# Single substitutions in a nanobody directed at the co-chaperonin GroES

The starting design was a 124-residue nanobody (VHH) modelled against bacterial GroES, the partner of the chaperonin GroEL. All structures and outcomes described here were computed rather than measured, and may not reflect real binding.

Target sequence: MTIRPLDNMVLVRVMSPSDRTSSGILIPETVKESPKEGLVIAIGDSTEIKVKVGDQVIFAKDMGFEINYEGNSYLILPNKAILAVIE

Starting design: QVQLQESGGGLVQAGESLRLSCAASGGTSSIELMGWFRQAPGKEREFVASIDVSSGLTYAMDFVKGRFTISRDNSKNTLYLQMNSLKPEDTAVYYCAAFAFGSRGRRGQVYIYWGQGTQVTVSS

The two are predicted to dock like this:
Amino acid sequence: MTIRPLDNMVLVRVMSPSDRTSSGILIPETVKESPKEGLVIAIGDSTEIKVKVGDQVIFAKDMGFEINYEGNSYLILPNKAILAVIE
Amino acid sequence: QVQLQESGGGLVQAGESLRLSCAASGGTSSIELMGWFRQAPGKEREFVASIDVSSGLTYAMDFVKGRFTISRDNSKNTLYLQMNSLKPEDTAVYYCAAFAFGSRGRRGQVYIYWGQGTQVTVSS
Repeated sequence: MTIRPLDNMVLVRVMSPSDRTSSGILIPETVKESPKEGLVIAIGDSTEIKVKVGDQVIFAKDMGFEINYEGNSYLILPNKAILAVIE
Repeated sequence: QVQLQESGGGLVQAGESLRLSCAASGGTSSIELMGWFRQAPGKEREFVASIDVSSGLTYAMDFVKGRFTISRDNSKNTLYLQMNSLKPEDTAVYYCAAFAFGSRGRRGQVYIYWGQGTQVTVSS
């Protein structure tokens, strides 16, 4: 399957948070839901888009259309829903 | 360490086809996304196409839409780029890239591994 975002849309793979820290302690459910982080898989054609494929980003959780494919969760987001790039 | 080796570049005439290969070795289980980038003389490196390693979902930039197809052979850990209907503006060094999460998984830093590149030259 191929997805090509249109215009100012960005395709992000939602990062499933690890259920454990490096010490093996389980992360509480409220922490797992607070940060929305993802990997940019594809970008549309608009010059307004400032992120690149491969960027790890923080995004607004309510502004996307969810797609589930082959066990992964993806979101199609408008560029304005991307709040930060994690460096 | 992930290591990437490209092959398949060369000199071709406009309208012809080439298939690039990228063999991945080392810690390949940490790779989440693979892709092709290209860099023409005097220009910045630009994204061409990607494949999500876990799902097989693919994406290609609009400027190559319908001409280039990315694929991966999981059994050989080899990424391919089939390039059809080549144009002189496709002339560039083509780089394979792998995007991997560090030891902290998806909450860790994304690392980018690059191959050495393979030259593609398309004559008019």

Residues are numbered sequentially along each chain, not by an antibody scheme. In the starting complex, binder CDR2 lay along the target's N-terminus and neighbouring strands, with binder L57 against target M1, T2, I3, Y69 and Y74. Binder E32, in CDR1, and D52, in CDR2, formed salt bridges with target R13, while CDR3 reached target M15, P17, G54 and Q56. Each variant was compared with the parent sequence, meaning the best design up to that point.

## 1. Variant L57I

L57I, in CDR2 of the binder, was predicted to favor binding strongly. Isoleucine kept leucine's packing against target M1, I3, Y69 and Y74, though not T2. Binder D52 and Y59 gained contact with target I41 and V53, respectively, while binder E32, L33 and S50 lost some interactions. The β-branched side chain may have fitted this largely nonpolar site better, although the contacts alone did not explain so large a gain. I57 was carried forward.

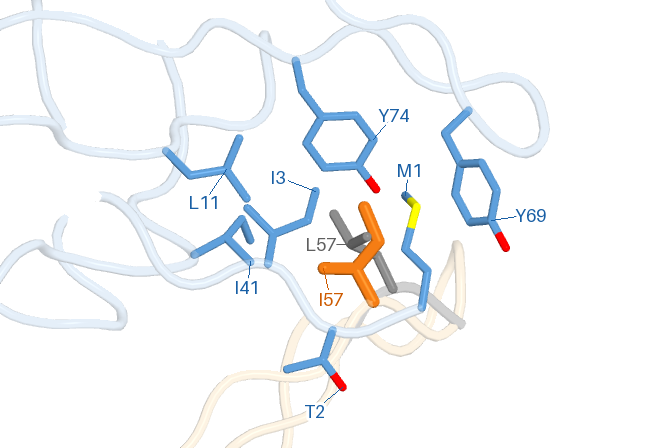
L57I near target M1, I3, Y69 and Y74, with the old side chain in gray, the new one in orange and target residues in blue. In every panel, a dashed line is a polar contact in that particular model; the description keeps to bonds found in a majority of the models.

## 2. Variant S55V

The binder was changed by S55V in CDR2, and severe impairment of binding was predicted. Serine had rested against target Y69 and E70 and hydrogen-bonded to Y74. With valine, which is bulkier and lacks the hydroxyl, no reliable complex emerged.

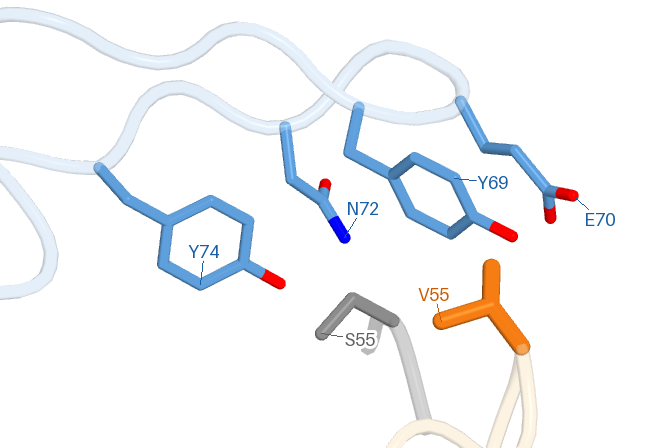
S55V beside target Y69, E70, N72 and Y74.

## 3. Variant Y59W

The computed consequence of Y59W, also in CDR2, was a large loss in binding. Tyrosine had packed against target R4, P5, A42, I43 and V53 and hydrogen-bonded to the I43 backbone. The variant could not be placed with confidence, perhaps because the larger indole could not reproduce that fit and bond.

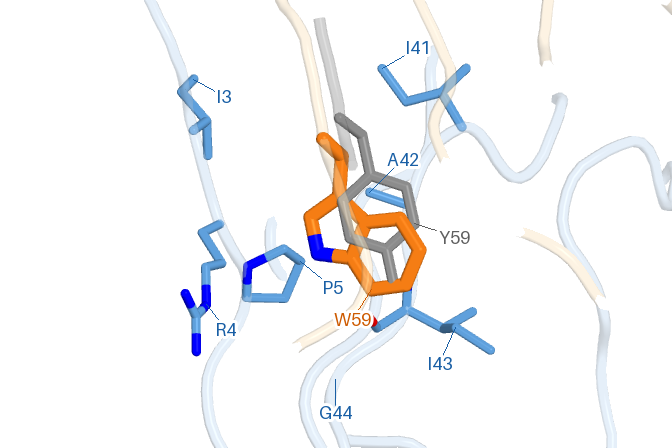
Y59W among target R4, P5, A42 and I43.

## 4. Variant R107K

With R107K in CDR3, the modelled binder appeared to bind just about as tightly. Arginine had no persistent target contact in the parent, and lysine merely lay near the like-charged target R20. Exchanging one cation for another probably mattered little at so loosely engaged a position, and R107 was retained.

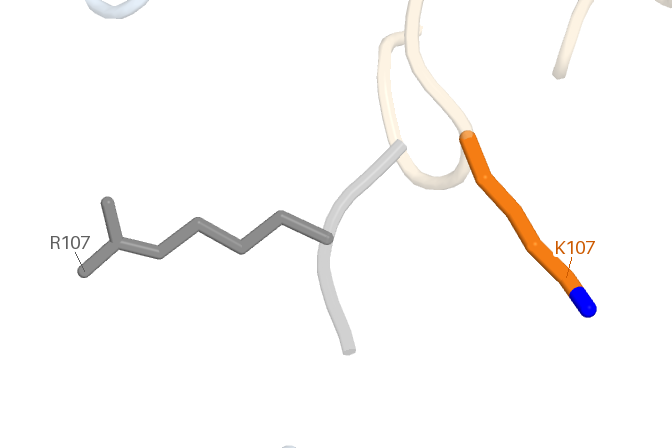
R107K, with the old binder laid onto the new pose and no target residue close enough to be drawn.

## 5. Variant L33K

The CDR1 substitution L33K was predicted to be strongly affinity-reducing. Leucine had only grazed target L39, V40, I41, V53 and G54, yet lysine left the binder without a dependable binding mode. Bringing a charge onto this nonpolar patch probably carried an uncompensated desolvation cost.

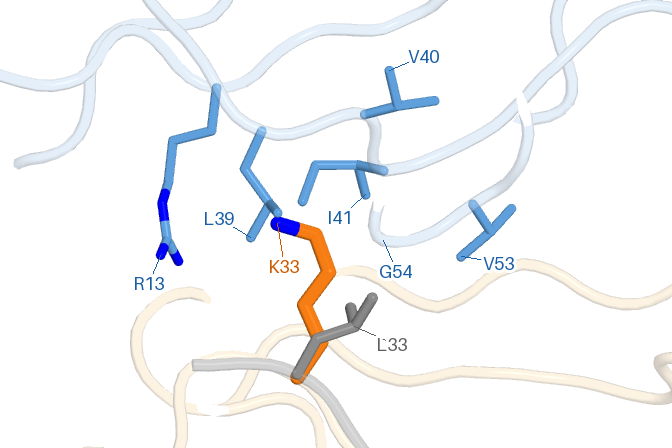
L33K laid onto the earlier design's pose, near target L39, V40, I41 and V53.

## 6. Variant I57N

When I57N was introduced into the parent sequence, predicted binding was greatly weakened. Isoleucine's packing against target M1, I3, Y69 and Y74 gave way to an uncertain pose. Asparagine is shorter and polar, which suggested that this site needed the hydrophobic bulk common to leucine and isoleucine.

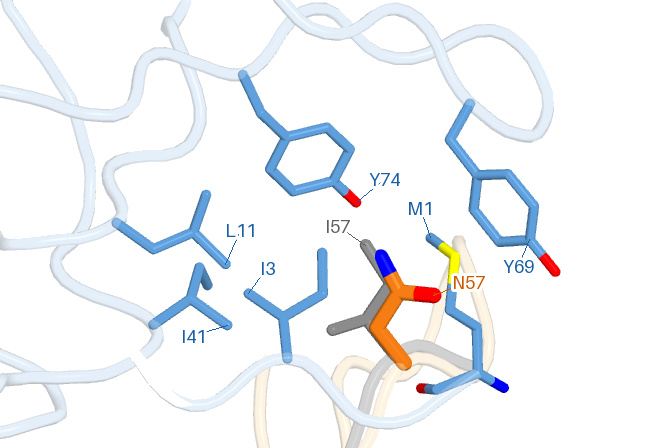
I57N laid onto the earlier design's pose, near target M1, I3, Y69 and Y74.

## 7. Variant S55G

S55G was predicted to disfavor binding. Glycine lost serine's hydrogen bond to target Y74 and only brushed Y69, E70, N72 and Y74. Binder E32 gained a backbone hydrogen bond to target R13, and binder D52 packed against target Y74, but these evidently did not compensate. Merely being small seemed insufficient at this position.

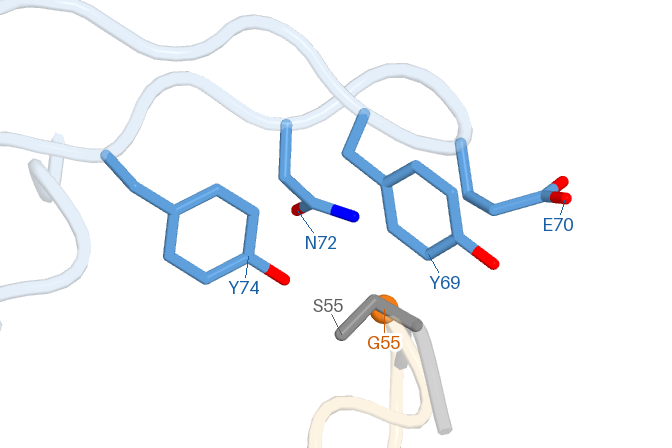
S55G beside target Y69, E70, N72 and Y74.

## 8. Variant S55N

Changing the binder by S55N led to a large predicted impairment. Serine's contacts with target Y69, E70 and Y74 were not replaced by any credible arrangement, even though asparagine can form hydrogen bonds. Taken with valine and glycine, this suggested that both serine's small size and its hydroxyl mattered.

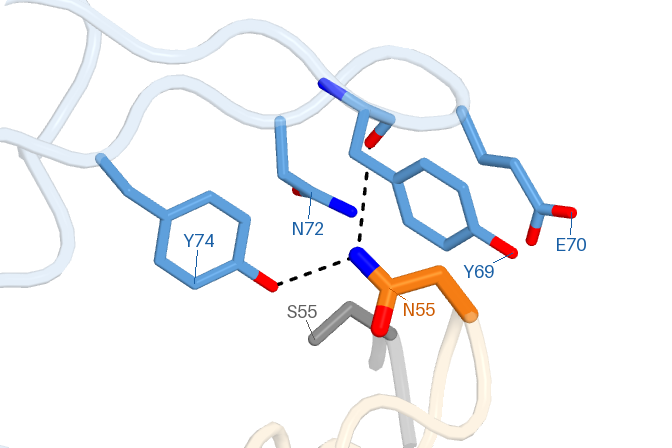
S55N alongside target Y69, E70, N72 and Y74.

## 9. Variant S54D

For S54D in CDR2, the computed consequence was a heavy loss in binding. Serine had hydrogen-bonded to target R13 and N72, whereas the aspartate variant found no convincing placement. Although aspartate might seem a natural partner for that arginine, binder E32 and D52 already paired with it, so further negative charge may have been repelled.

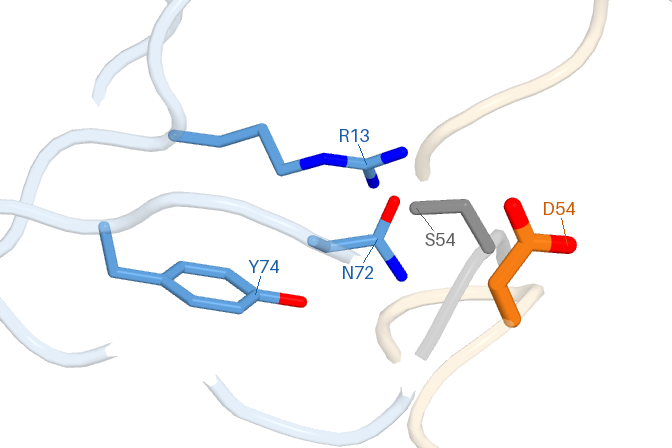
S54D near target R13, N72 and Y74.

## 10. Variant L33Q

With L33Q, the binder was predicted to bind far less tightly. Leucine's light contact with the patch around target L39 and I41 was again exchanged for an unresolved pose. Because neutral glutamine fared as poorly as lysine, the likely problem was polarity in general rather than charge alone.

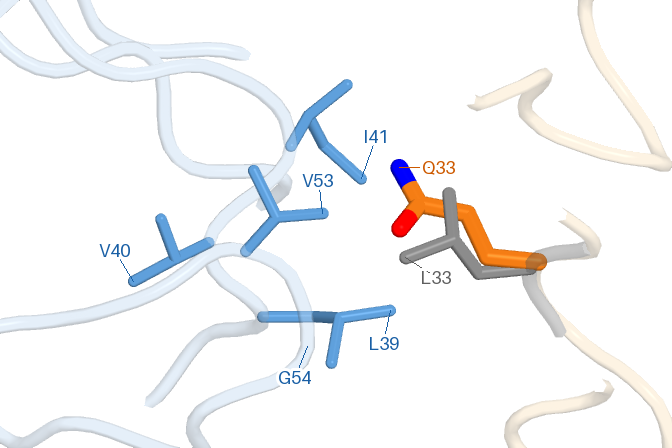
L33Q laid onto the earlier design's pose, near target L39, V40, I41 and V53.

## 11. Variant Q109Y

Q109Y, in CDR3, was predicted to be affinity-enhancing. Glutamine had scarcely reached target Q56 and E87, whereas tyrosine packed against target I86. Binder E32, F101 and V110 also gained packing with target M15, P17 and L39, respectively. The aromatic ring plausibly covered nonpolar surface near the target's C-terminus and helped seat the loop. Y109 joined I57 in the parent sequence.

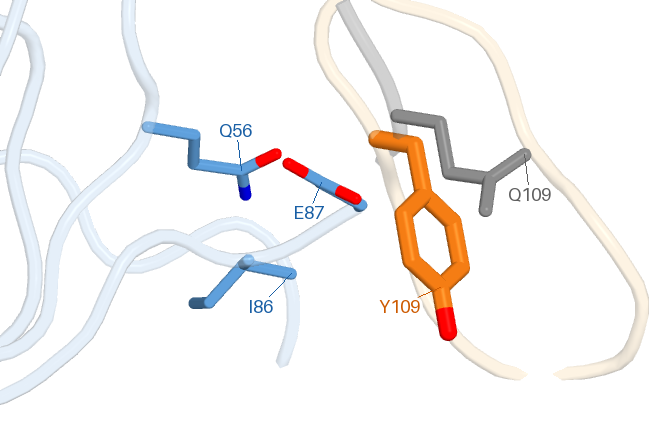
Q109Y beside target Q56, I86 and E87.

## 12. Variant D52E

When D52E was introduced into CDR2, modelled binding was much weakened. Aspartate had packed against target R13 and I41, formed a salt bridge with R13 and hydrogen-bonded to Y74. Glutamate kept the charge but yielded no trustworthy complex, suggesting that an extra methylene pushed the carboxylate out of register with its partners.

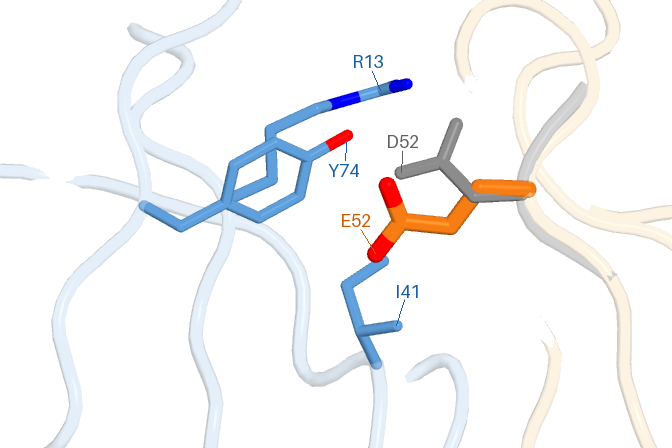
D52E laid onto the earlier design's pose, near target R13, I41 and Y74.

## 13. Variant G108A

G108A, within CDR3, was predicted to disfavor binding strongly. Glycine had lain lightly against target P17 and Q56. Alanine made a backbone hydrogen bond to target Q56, and binder L33 and V110 gained packing, but binder E32, D52 and F101 lost packing with target M15, R13 and P17, respectively. The loop may have needed glycine's conformational freedom, though the contacts did not clearly account for the size of the loss.

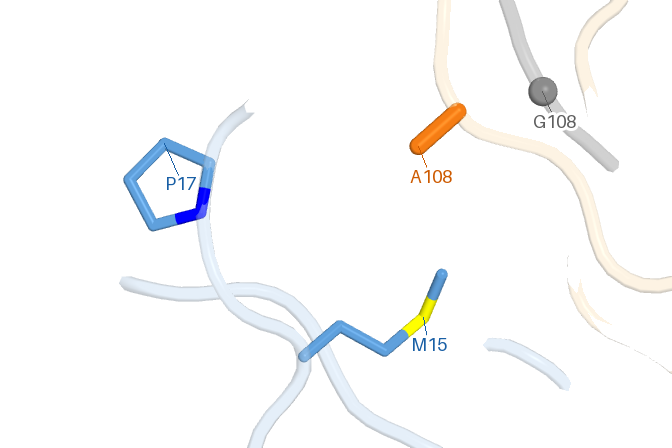
G108A near target M15 and P17.

## 14. Variant T58V

The binder was changed by T58V in CDR2, and marked impairment was predicted. Threonine had formed backbone-to-backbone hydrogen bonds with target M1 and I3 and had also hydrogen-bonded to T2. Valine made only glancing contact there, binder Y59 lost its packing on target R4 and P5, and binder E32 left target M15. Since the two side chains are similar in shape, the hydroxyl probably helped hold the chains in register.

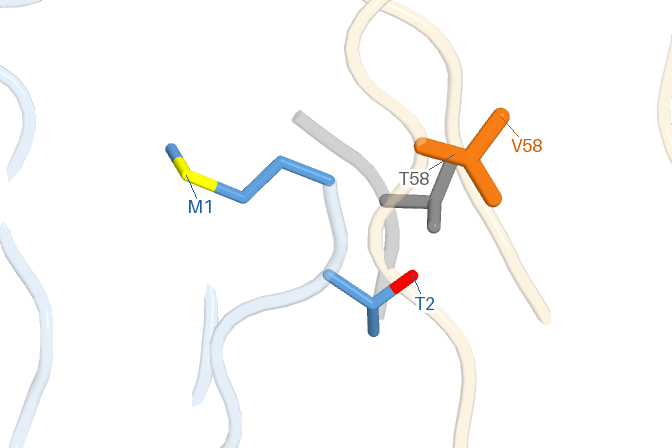
T58V beside target M1 and T2.

## 15. Variant S54R

The computed consequence of S54R was a gain in binding. In place of serine's hydrogen bonds, arginine packed against target R13 and N72 and formed a salt bridge with target D19. This apparently outweighed the like charge of target R13, the loss of the salt bridge from binder D62 to target R4, and lost packing by binder E32 and F101. Acidic neighbours on both chains could explain why arginine suited a position where aspartate had not. R54 was carried forward.

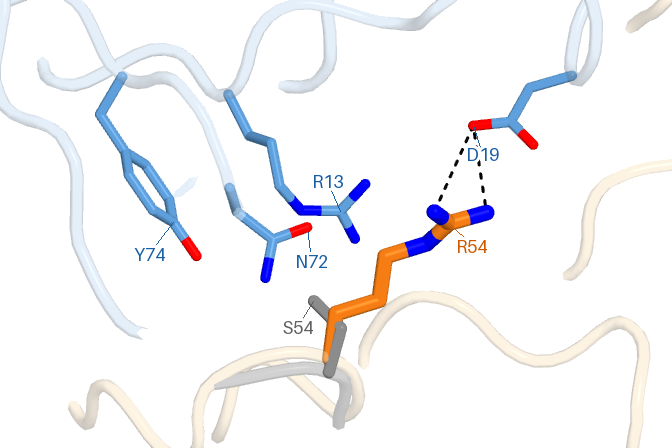
S54R among target R13, D19, N72 and Y74.

## 16. Variant E32W

With E32W in CDR1, the binder was expected to bind much less tightly. Glutamate had engaged target R13 through a salt bridge and a backbone hydrogen bond, while the tryptophan variant adopted no well-defined pose. Loss of the charge pair, added bulk or both could have been responsible.

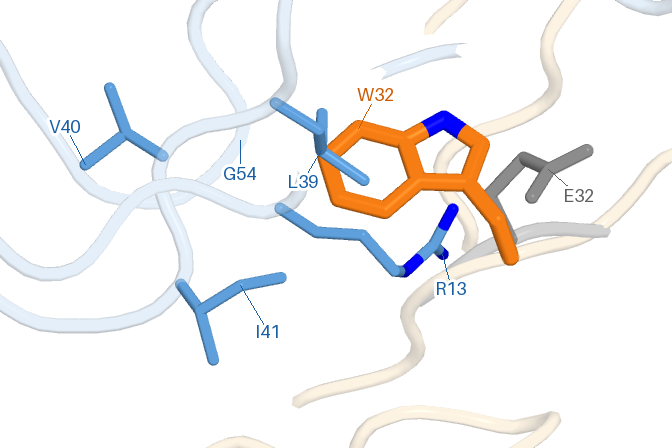
E32W laid onto the earlier design's pose, near target R13, L39 and I41.

## 17. Variant S55G

S55G, now made in a parent carrying R54 and Y109, was predicted to be strongly affinity-reducing. Serine's packing on target Y69, E70 and Y74 faded, and its hydrogen bond to Y74 disappeared. Binder R54 also lost its salt bridge to target D19, binder T58 its backbone bond to target I3, and binder D52 its packing on target I41, although binder L33 and F101 gained contact around target L39. Serine thus seemed to steady its CDR2 neighbours as well.

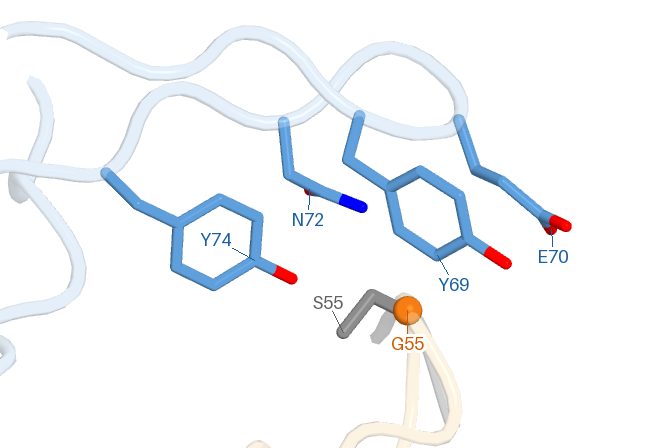
S55G near target Y69, E70, N72 and Y74.

## The resulting design and the preferences of GroES

The best design combined S54R, L57I and Q109Y. It had a confidently modelled interface and was predicted to bind far better than the starting design.

Final sequence: QVQLQESGGGLVQAGESLRLSCAASGGTSSIELMGWFRQAPGKEREFVASIDVRSGITYAMDFVKGRFTISRDNSKNTLYLQMNSLKPEDTAVYYCAAFAFGSRGRRGYVYIYWGQGTQVTVSS

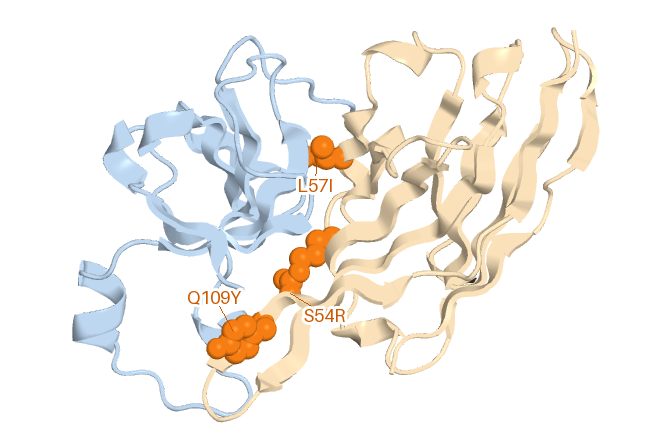
The final complex, with the target in pale blue, the binder in pale orange and side chains differing from the start as orange spheres.

The predictions favored an interface carried by a closely fitted CDR2. Binder position 57 preferred a branched hydrophobe, isoleucine over leucine, against target M1, I3, Y69 and Y74. Binder S55 and T58 supplied compact hydroxyl-bearing side chains for target Y74 and the N-terminus, respectively, and binder Y59 reached the backbone of target I43. Target R13 was best met by acids at binder positions 32 and 52, specifically aspartate at 52, while arginine at 54 reached target D19. Beyond CDR2, the models favored nonpolar leucine at binder position 33, glycine at 108 and an aromatic ring at 109 against target I86.

The predictions argued against polar replacements at binder positions 33 and 57, an acid at 54, removal of the hydroxyl at 55 or 58, and larger side chains at 32, 52, 55, 59 or 108. Even conservative substitutions were predicted to be costly where a hydrogen bond appeared to depend on exact side-chain length or shape.